Tuning a minibinder against an anti-sigma factor antagonist

The starting design is a 64-residue minibinder that lays two helices and its N-terminal loop against a mostly helical face of an anti-sigma factor antagonist from Pseudonocardiaceae. All structures and binding changes here come from computation, with nothing measured at the bench.

Target: MLALSVESHRTGCAVVDVAGELDLTGARKVLEKLDRLIAEGRVRVVLDMSGVSFCGAQAMSVLVRTRARAQREGGWLRLAAVPPHVRRVFVRTDLDRLFPHYPDVASAASGRSVSAPAPRVPEQKSGT

Starting binder: MVIFTEEDLEVLKKILKYAVEFMIKHKDDPEKAIRYFKQAYFIVIKSGNEELMEYFIELLRENA

The predicted pose of the binder on its target:
């Protein structure tokens, strides 16, 4: 069973919350929702995947297709809070190369991905 | 119509191969094998991309 909800983020993008299984039925449901948003002019989309229990191959292909479509319309598709077990499959298929890691919706909305650790600045301490 | 970059297609091929691997893994269970074949077929057909279709055919031949 898959649950979808849509909210507007204060930055102006759409946030789609996905919970459940992204199997055959779920993949079609997500595709229909995302296609509708893009057709309505909502071409900047964050997909919150924190509640996803399973992500099958069709759903992964839908993500690639929708990202390409959004980019052609001048927008983007970003994934937030992809669970570790789902991310492992993304790495196996190189899907993670198309979708930088965003730990939460706020970071995805702003486009601040976790691609490398921030440089560490030594802390100034007396006696250390 | 969706236009895929070369990198998009490389990723789609790996996703397709992943789906075909599940189909092969479950070849002794016809209902599961058909379900995974439908997943692979969906990927190819929705892409509308001839290179991906040719790759799909190659994968099937290699695992015949």
């Amino acid at each position: 069973m898959l649950a979808l909800s849509v909210e507007s983020h204060r930055t102006g993008c759409a946030v789609v919350d996905v919970a459940g299984e992204l199997d055959l039925t779920g993949a079609r449901k997500v595709l229909e929702k995302l296609d509708r948003l893009i057709a309505e002019g909502r071409v900047r989309v964050v997909l919150d995947m924190s509640g996803v229990s399973f992500c099958g191959a069709q759903a992964m292909s839908v993500l690639v297709r929708t990202r390409a479509r959004a980019q052609r319309e001048g927008g983007w598709l970003r994934l937030a809070a992809v669970p570790p077990h789902v991310r492992r499959v993304f790495v196996r298929t190189d899907l993670d190369r198309l979708f930088p890691h965003y730990p939460d919706v706020a970071s995805a909305a702003s486009g601040r991905s976790v691609s490398a650790p921030a440089p560490r600045v030594p802390e100034q301490k007396s006696g250390t | 119509m969706v236009i895929f970059t070369e990198e998009d297609l490389e990723v789609l091929k790996k996703i397709l191969k992943y789906a075909v691997e599940f189909m092969i893994k479950h070849k002794d269970d016809p209902e599961k094998a058909i379900r995974y074949f439908k997943q692979a077929y969906f990927i190819v057909i929705k892409s509308g991309n001839e290179e991906l279709m040719e790759y799909f055919i190659e994968l099937l031949r290699e695992n015949a």

The binder's first helix runs along the target's M60, V64 and the stretch from V89 to L98. Its second helix rests on target A57, Q58, S61 and V62, while the loop reaches target R65, A68 and R72. Each step mutates the baseline, meaning the best binder so far.

The first step makes F4→M, Y18→F and A19→D. F4 lies against target V64, R65 and A68, Y18 against M60, V89, R92 and T93, and A19 grazes A57. Binding is predicted to be much weaker. M4 only brushes the target, F18 loses M60, and D19 presses on A57. Thinner packing and a charge beside a nonpolar residue could both contribute.

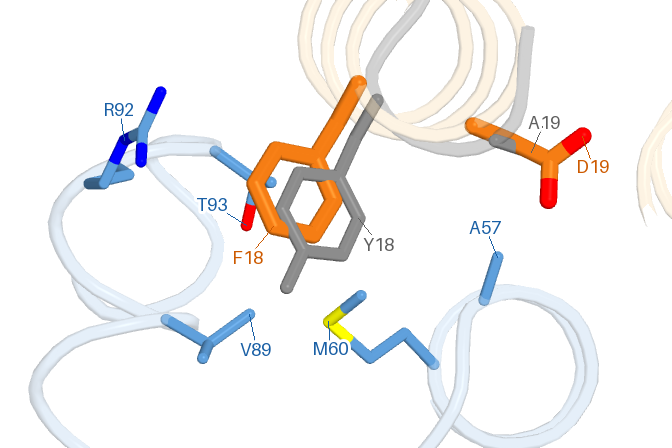
Y18→F and A19→D by target A57, M60, V89, R92 and T93, with old side chains gray, new ones orange and target residues blue. Here and below, any dashes link polar atoms that lie close in one sampled model; a bond that most other predictions lack is treated as absent in the text.

Next come V11→Y, Q39→M and F42→H. V11 sits on target D94, L95 and L98, Q39 on Q58, and F42 on Q58 and V62. By the model, this variant is far less likely to bind. It has no reliable placement, so I can only suspect that tyrosine is too large for the valine's spot.

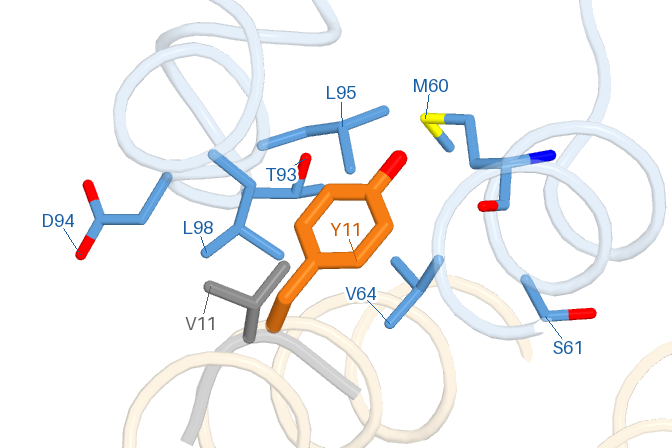
V11→Y overlaid on the baseline pose, near target D94, L95 and L98.

Step three pairs I15→F with E21→Y. I15 nestles against target A57, M60 and T93, and E21 forms a salt bridge with R92. The pair is predicted to diminish binding. F15 trades A57 for S61, V64 and L95, the bridge disappears, and binder Y18 loses target M60 and V89. The bulkier ring may gain its contacts at a neighbor's expense.

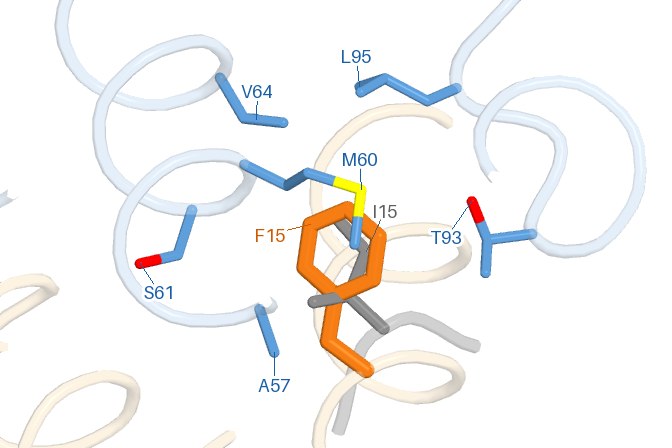
I15→F among target A57, M60, S61, V64, T93 and L95.

Step four makes I3→Q, L12→T and Q39→R, where the old residues touch target R72, the S61/V64 pair and Q58, respectively. The result is predicted to bind more weakly. R39 keeps Q58, but Q3 and T12 only skim the surface, and binder F4 leaves target V64 and A68. Lost hydrophobic packing is a plausible cause.

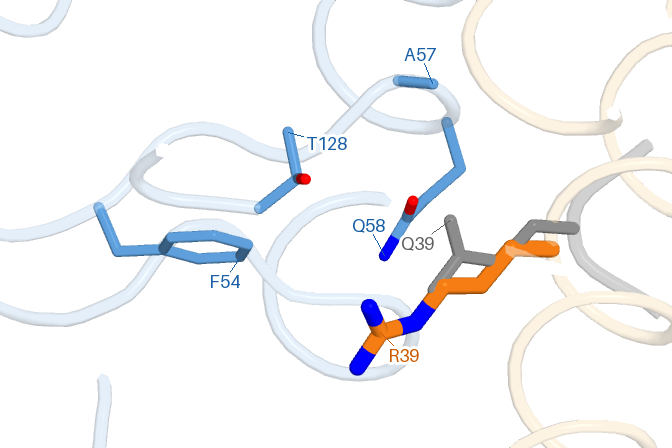
Q39→R near target F54, A57 and Q58.

Q39→F and I43→V follow, replacing side chains that meet target Q58 and the A57/S61 pair. The model makes binding much less likely. F39 reaches target L24 and V62 as well as Q58, while V43 keeps only S61. These contacts do not explain so large a drop.

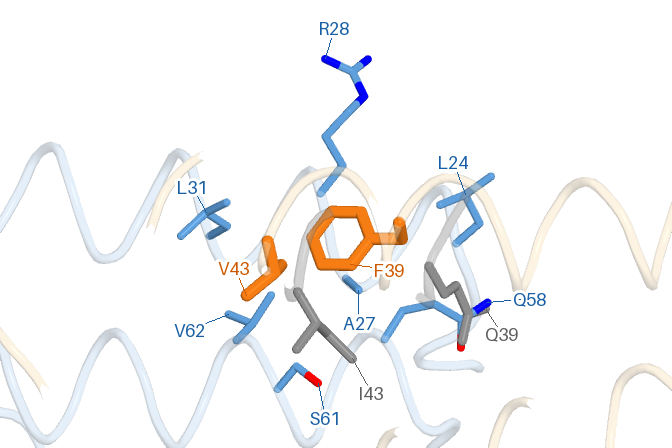
Q39→F and I43→V by target L24, Q58, S61 and V62, with the old binder overlaid on the new pose.

Step six combines I15→F, at the contact with target A57, M60 and T93, and F42→E, at the contact with Q58 and V62. Predicted binding falls sharply, and no dependable pose emerges. A carboxylate is probably a poor replacement for a ring against valine, though F15 may share the blame.

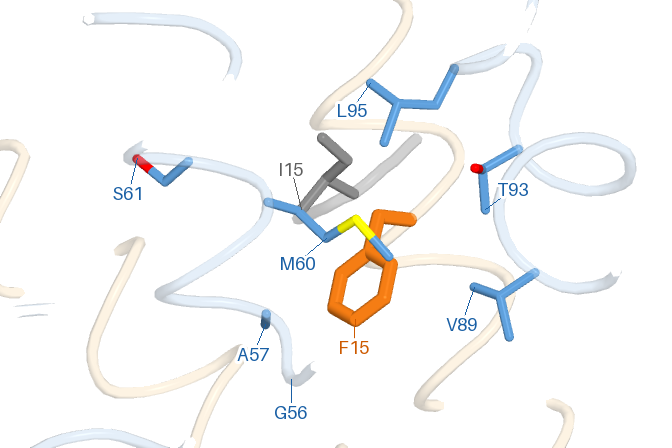
I15→F near target A57, M60, T93 and L95.

Then come V11→L and K14→Q. V11 touches target D94, L95 and L98, while K14 lies along T93 and D94 and forms a salt bridge with the latter. This binder is predicted to bind far more weakly, and its position is uncertain. Glutamine cannot supply lysine's charge, and leucine branches differently from valine, so either could matter.

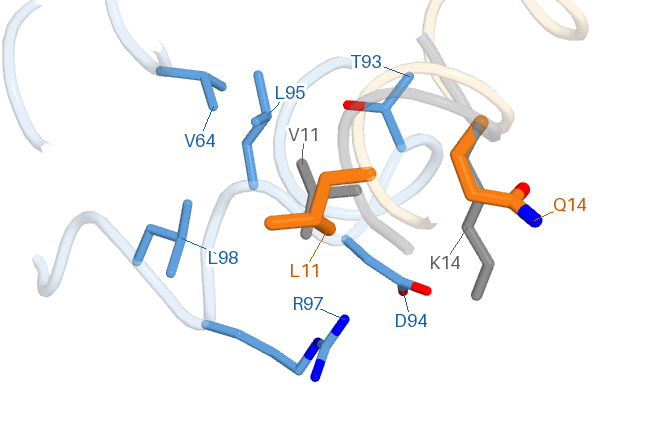
V11→L and K14→Q beside target T93, D94, L95 and L98.

Step eight tries I3→D and I15→S, changing the isoleucines on target R72 and on A57, M60 and T93. Together they are predicted to diminish binding greatly. The model cannot settle on a pose, but a small polar serine would likely leave the patch around target M60 poorly covered.

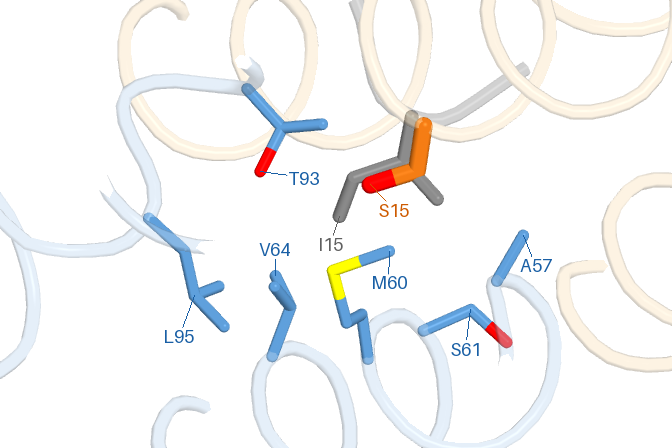
I15→S near target A57, M60 and T93.

In step nine, D8→G and K14→H alter two charged residues. D8 touches target V64 and pairs with R67, and K14 pairs with D94. Binding becomes far less likely, by the model, with no trustworthy pose. Both salt bridges are presumably gone, and glycine also tends to loosen a helix.

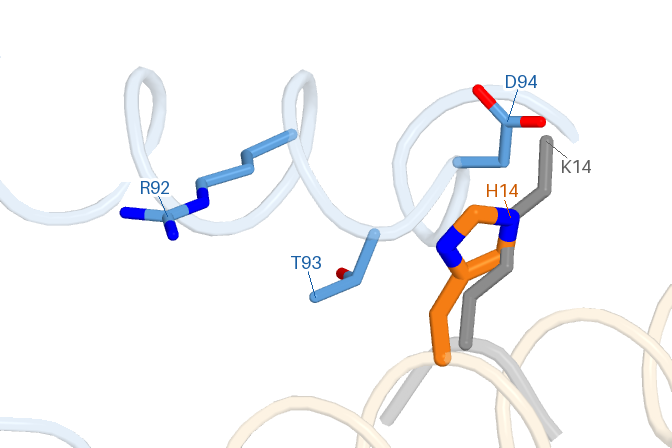
K14→H overlaid on the baseline pose, by target R92, T93 and D94.

Step ten makes V11→I and L16→I. V11 rests on target D94, L95 and L98, while L16 has no lasting target contact. The pair is predicted to boost binding and becomes the baseline. I11 keeps the same partners, and I16 stays off the target. Binder K38 and Q39 now reach target L24, and Q39 hydrogen-bonds to the A57 backbone, although F4 loses A68 and F42 loosens from Q58. Isoleucine keeps valine's branching and adds a carbon, perhaps filling the site better, but neither mutation is tested alone.

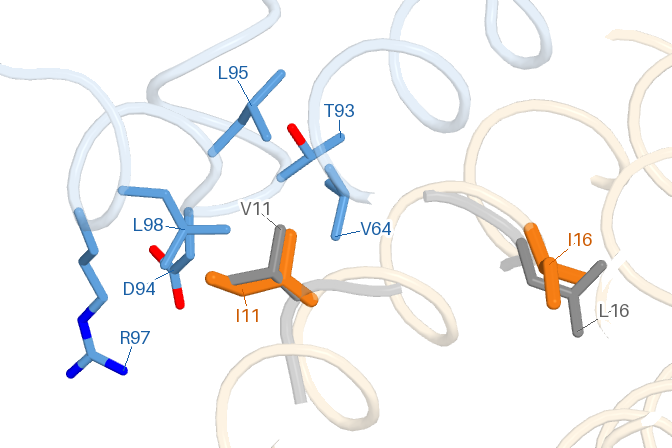
V11→I and L16→I, with target V64, D94, L95 and L98.

On this baseline come L12→V, I15→M and F42→R. L12 covers target S61 and V64, I15 covers A57, M60 and T93, and F42 now just grazes L24 and Q58. The prediction is much weaker binding, without a convincing pose. Reshaping two central hydrophobic residues while adding arginine near an arginine-rich face may be too disruptive.

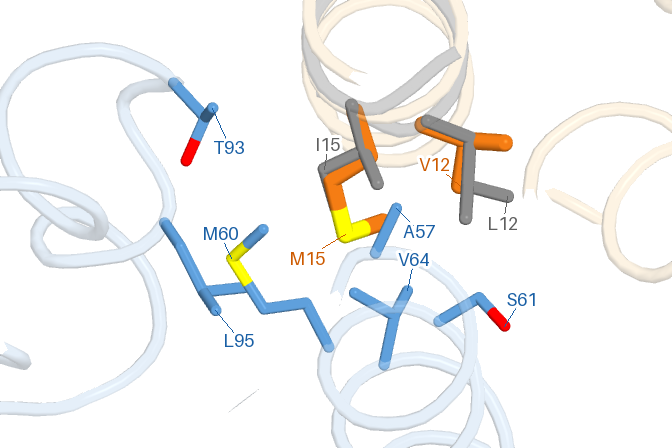
I15→M and L12→V overlaid on the baseline pose, by target A57, M60, S61 and V64.

Step twelve joins K14→L to I15→F, replacing the partner of target D94 and the side chain on A57, M60 and T93. The variant is much less likely to bind, by the model, and cannot be placed reliably. Charge loss and crowding are both candidates. F15 has fared poorly each time, though always alongside another mutation.

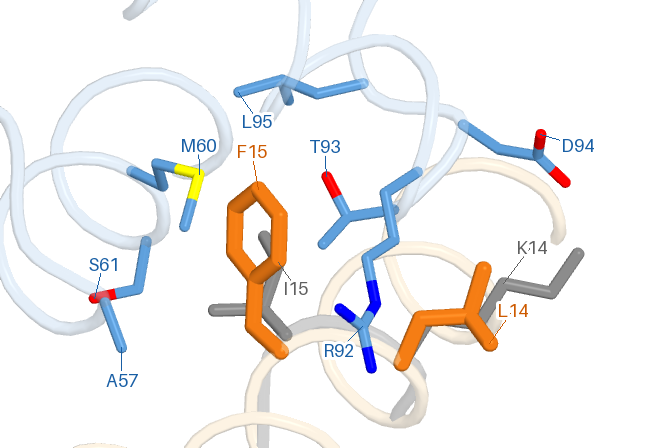
I15→F and K14→L near target M60, T93 and D94.

Step thirteen makes M1→S and F4→Y in the loop. M1 brushes target R72, and F4 lies on V64 and R65. This design is predicted to bind more tightly, so both mutations carry forward. S1 makes no stable contact, Y4 adds target A68, and binder E7 gains a salt bridge with target R97. Tyrosine may suit this partly polar spot by keeping the ring and adding a hydroxyl, though S1 could contribute.

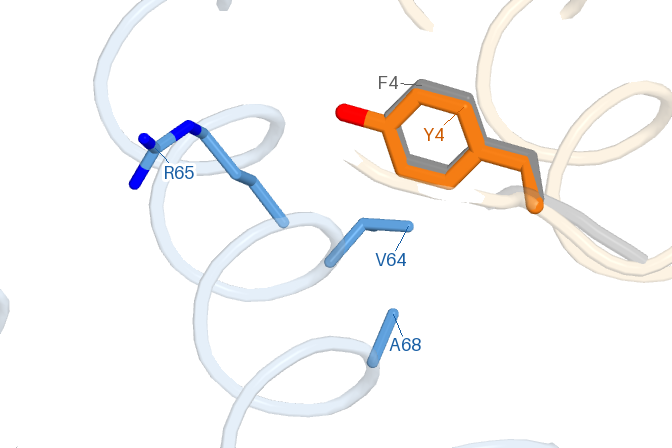
F4→Y against target V64, R65 and A68.

V2→I and I3→K come next. V2 touches target R65, and I3 lightly meets A68 and R72. Predicted binding is essentially unchanged, and the baseline stays. I2 adds target R69, while K3 only skims R72. This end of the loop seems tolerant, unless the effects cancel.

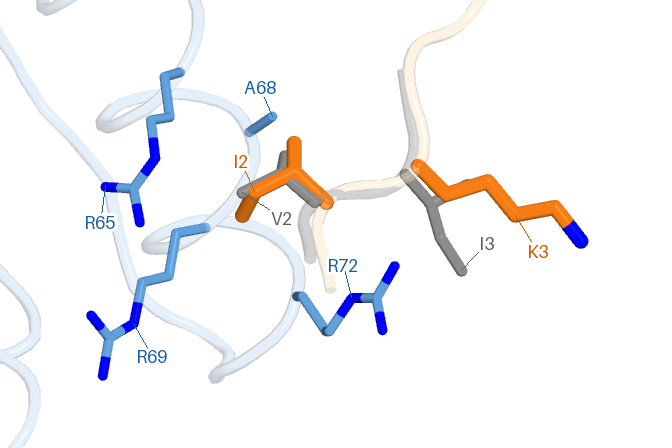
V2→I and I3→K by target R65, A68, R69 and R72.

Step fifteen makes I11→N and Y18→E. I11 contacts target D94, L95 and L98, and Y18 spans M60, V89, R92 and T93. The mutations are predicted to diminish binding severely, leaving no credible pose. Small polar or charged groups probably cannot replace the nonpolar surface these residues offer.

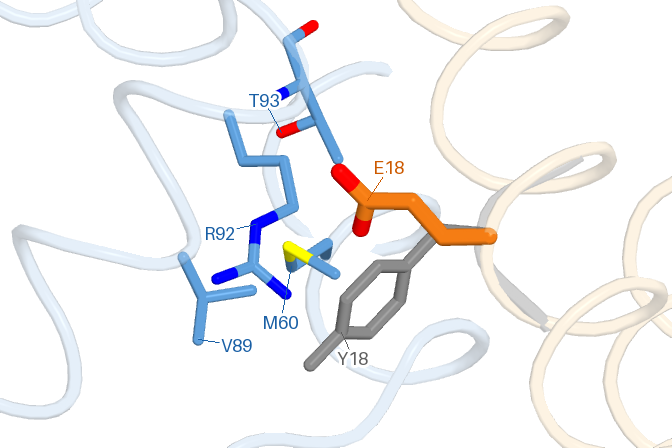
Y18→E overlaid on the baseline pose, by target M60, V89, R92 and T93.

Step sixteen brings I43→V, K46→L and M53→K. I43 touches target A57, Q58 and S61, with a backbone hydrogen bond to Q58. K46 barely reaches Q58, and M53, in the third helix, has no steady contact. By the model, this design is more likely to bind, and it becomes the baseline. L46 settles against target L31, S61, V62 and R65, V43 keeps A57 and S61, and K53 stays clear. Binder Q39 shifts its packing from target L24 to A57 and Q58, losing a hydrogen bond to the Q58 backbone. Leucine filling a largely nonpolar patch is my best guess, especially as V43 also appears in the poorly performing step five.

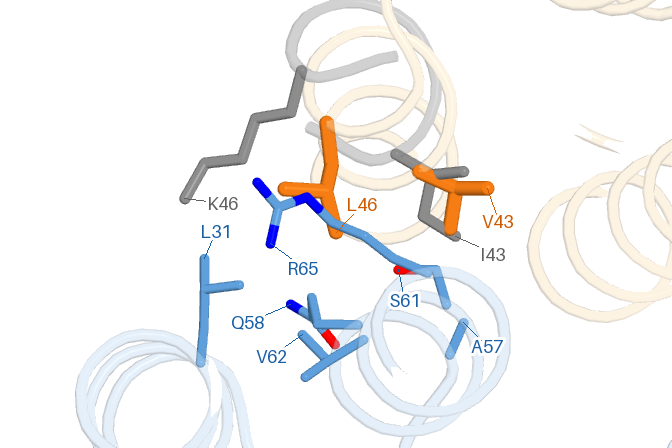
I43→V and K46→L among target L31, A57, S61, V62 and R65.

Step seventeen makes E7→R and E21→D. E7 pairs with target R97 and touches L98, and E21 pairs with R92. The model sees about the same chance of binding, so the baseline holds. R7 lies against target R97 and L98 despite the like charge, and D21 loses contact. Giving up both salt bridges costs little, suggesting that they are peripheral.

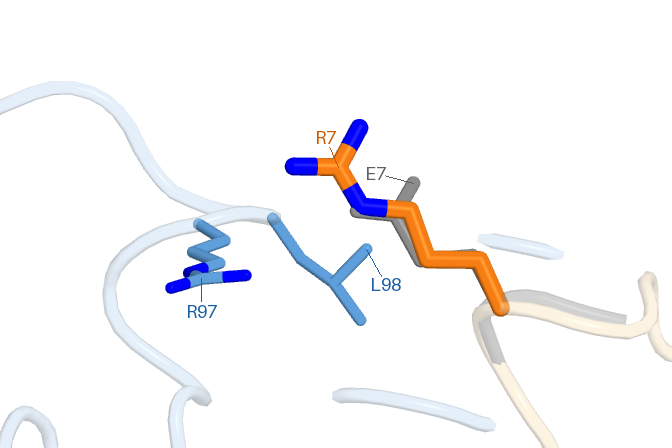
E7→R beside target R97 and L98.

The best design overall is that of step sixteen, carrying M1→S, F4→Y, V11→I, L16→I, I43→V, K46→L and M53→K. It is predicted to bind much more tightly than the start, with a confidently modelled interface.

Final binder: SVIYTEEDLEILKKIIKYAVEFMIKHKDDPEKAIRYFKQAYFVVILSGNEELKEYFIELLRENA

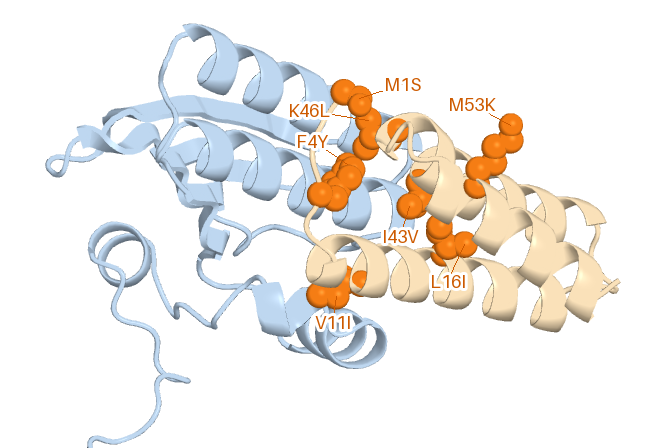
The final complex, with the target pale blue, the binder pale orange and side chains that differ from the start as orange spheres.

For this target, the predictions favor well-fitted hydrophobic side chains along the binder's first helix: I11 on target L95 and L98, L12 on S61 and V64, I15 on A57, M60 and T93, and Y18 across M60, V89 and R92. They also favor tyrosine at binder position 4 against target V64, R65 and A68, and a second helix offering Q39 to the A57 backbone, F42 to L24 and V62, a small branched residue at 43, and L46 to L31 and V62.

Among the binder's charges, K14 facing target D94 looks worth keeping, as does D8 facing R67 on thinner evidence, while positions 7 and 21 appear more forgiving. Since mutations always come in groups, these assignments are inferences. The predictions argue against bulky rings at 11, 15 or 39, polar replacements at 11, 12, 15 or 42, and giving up the ring at 4 or 18.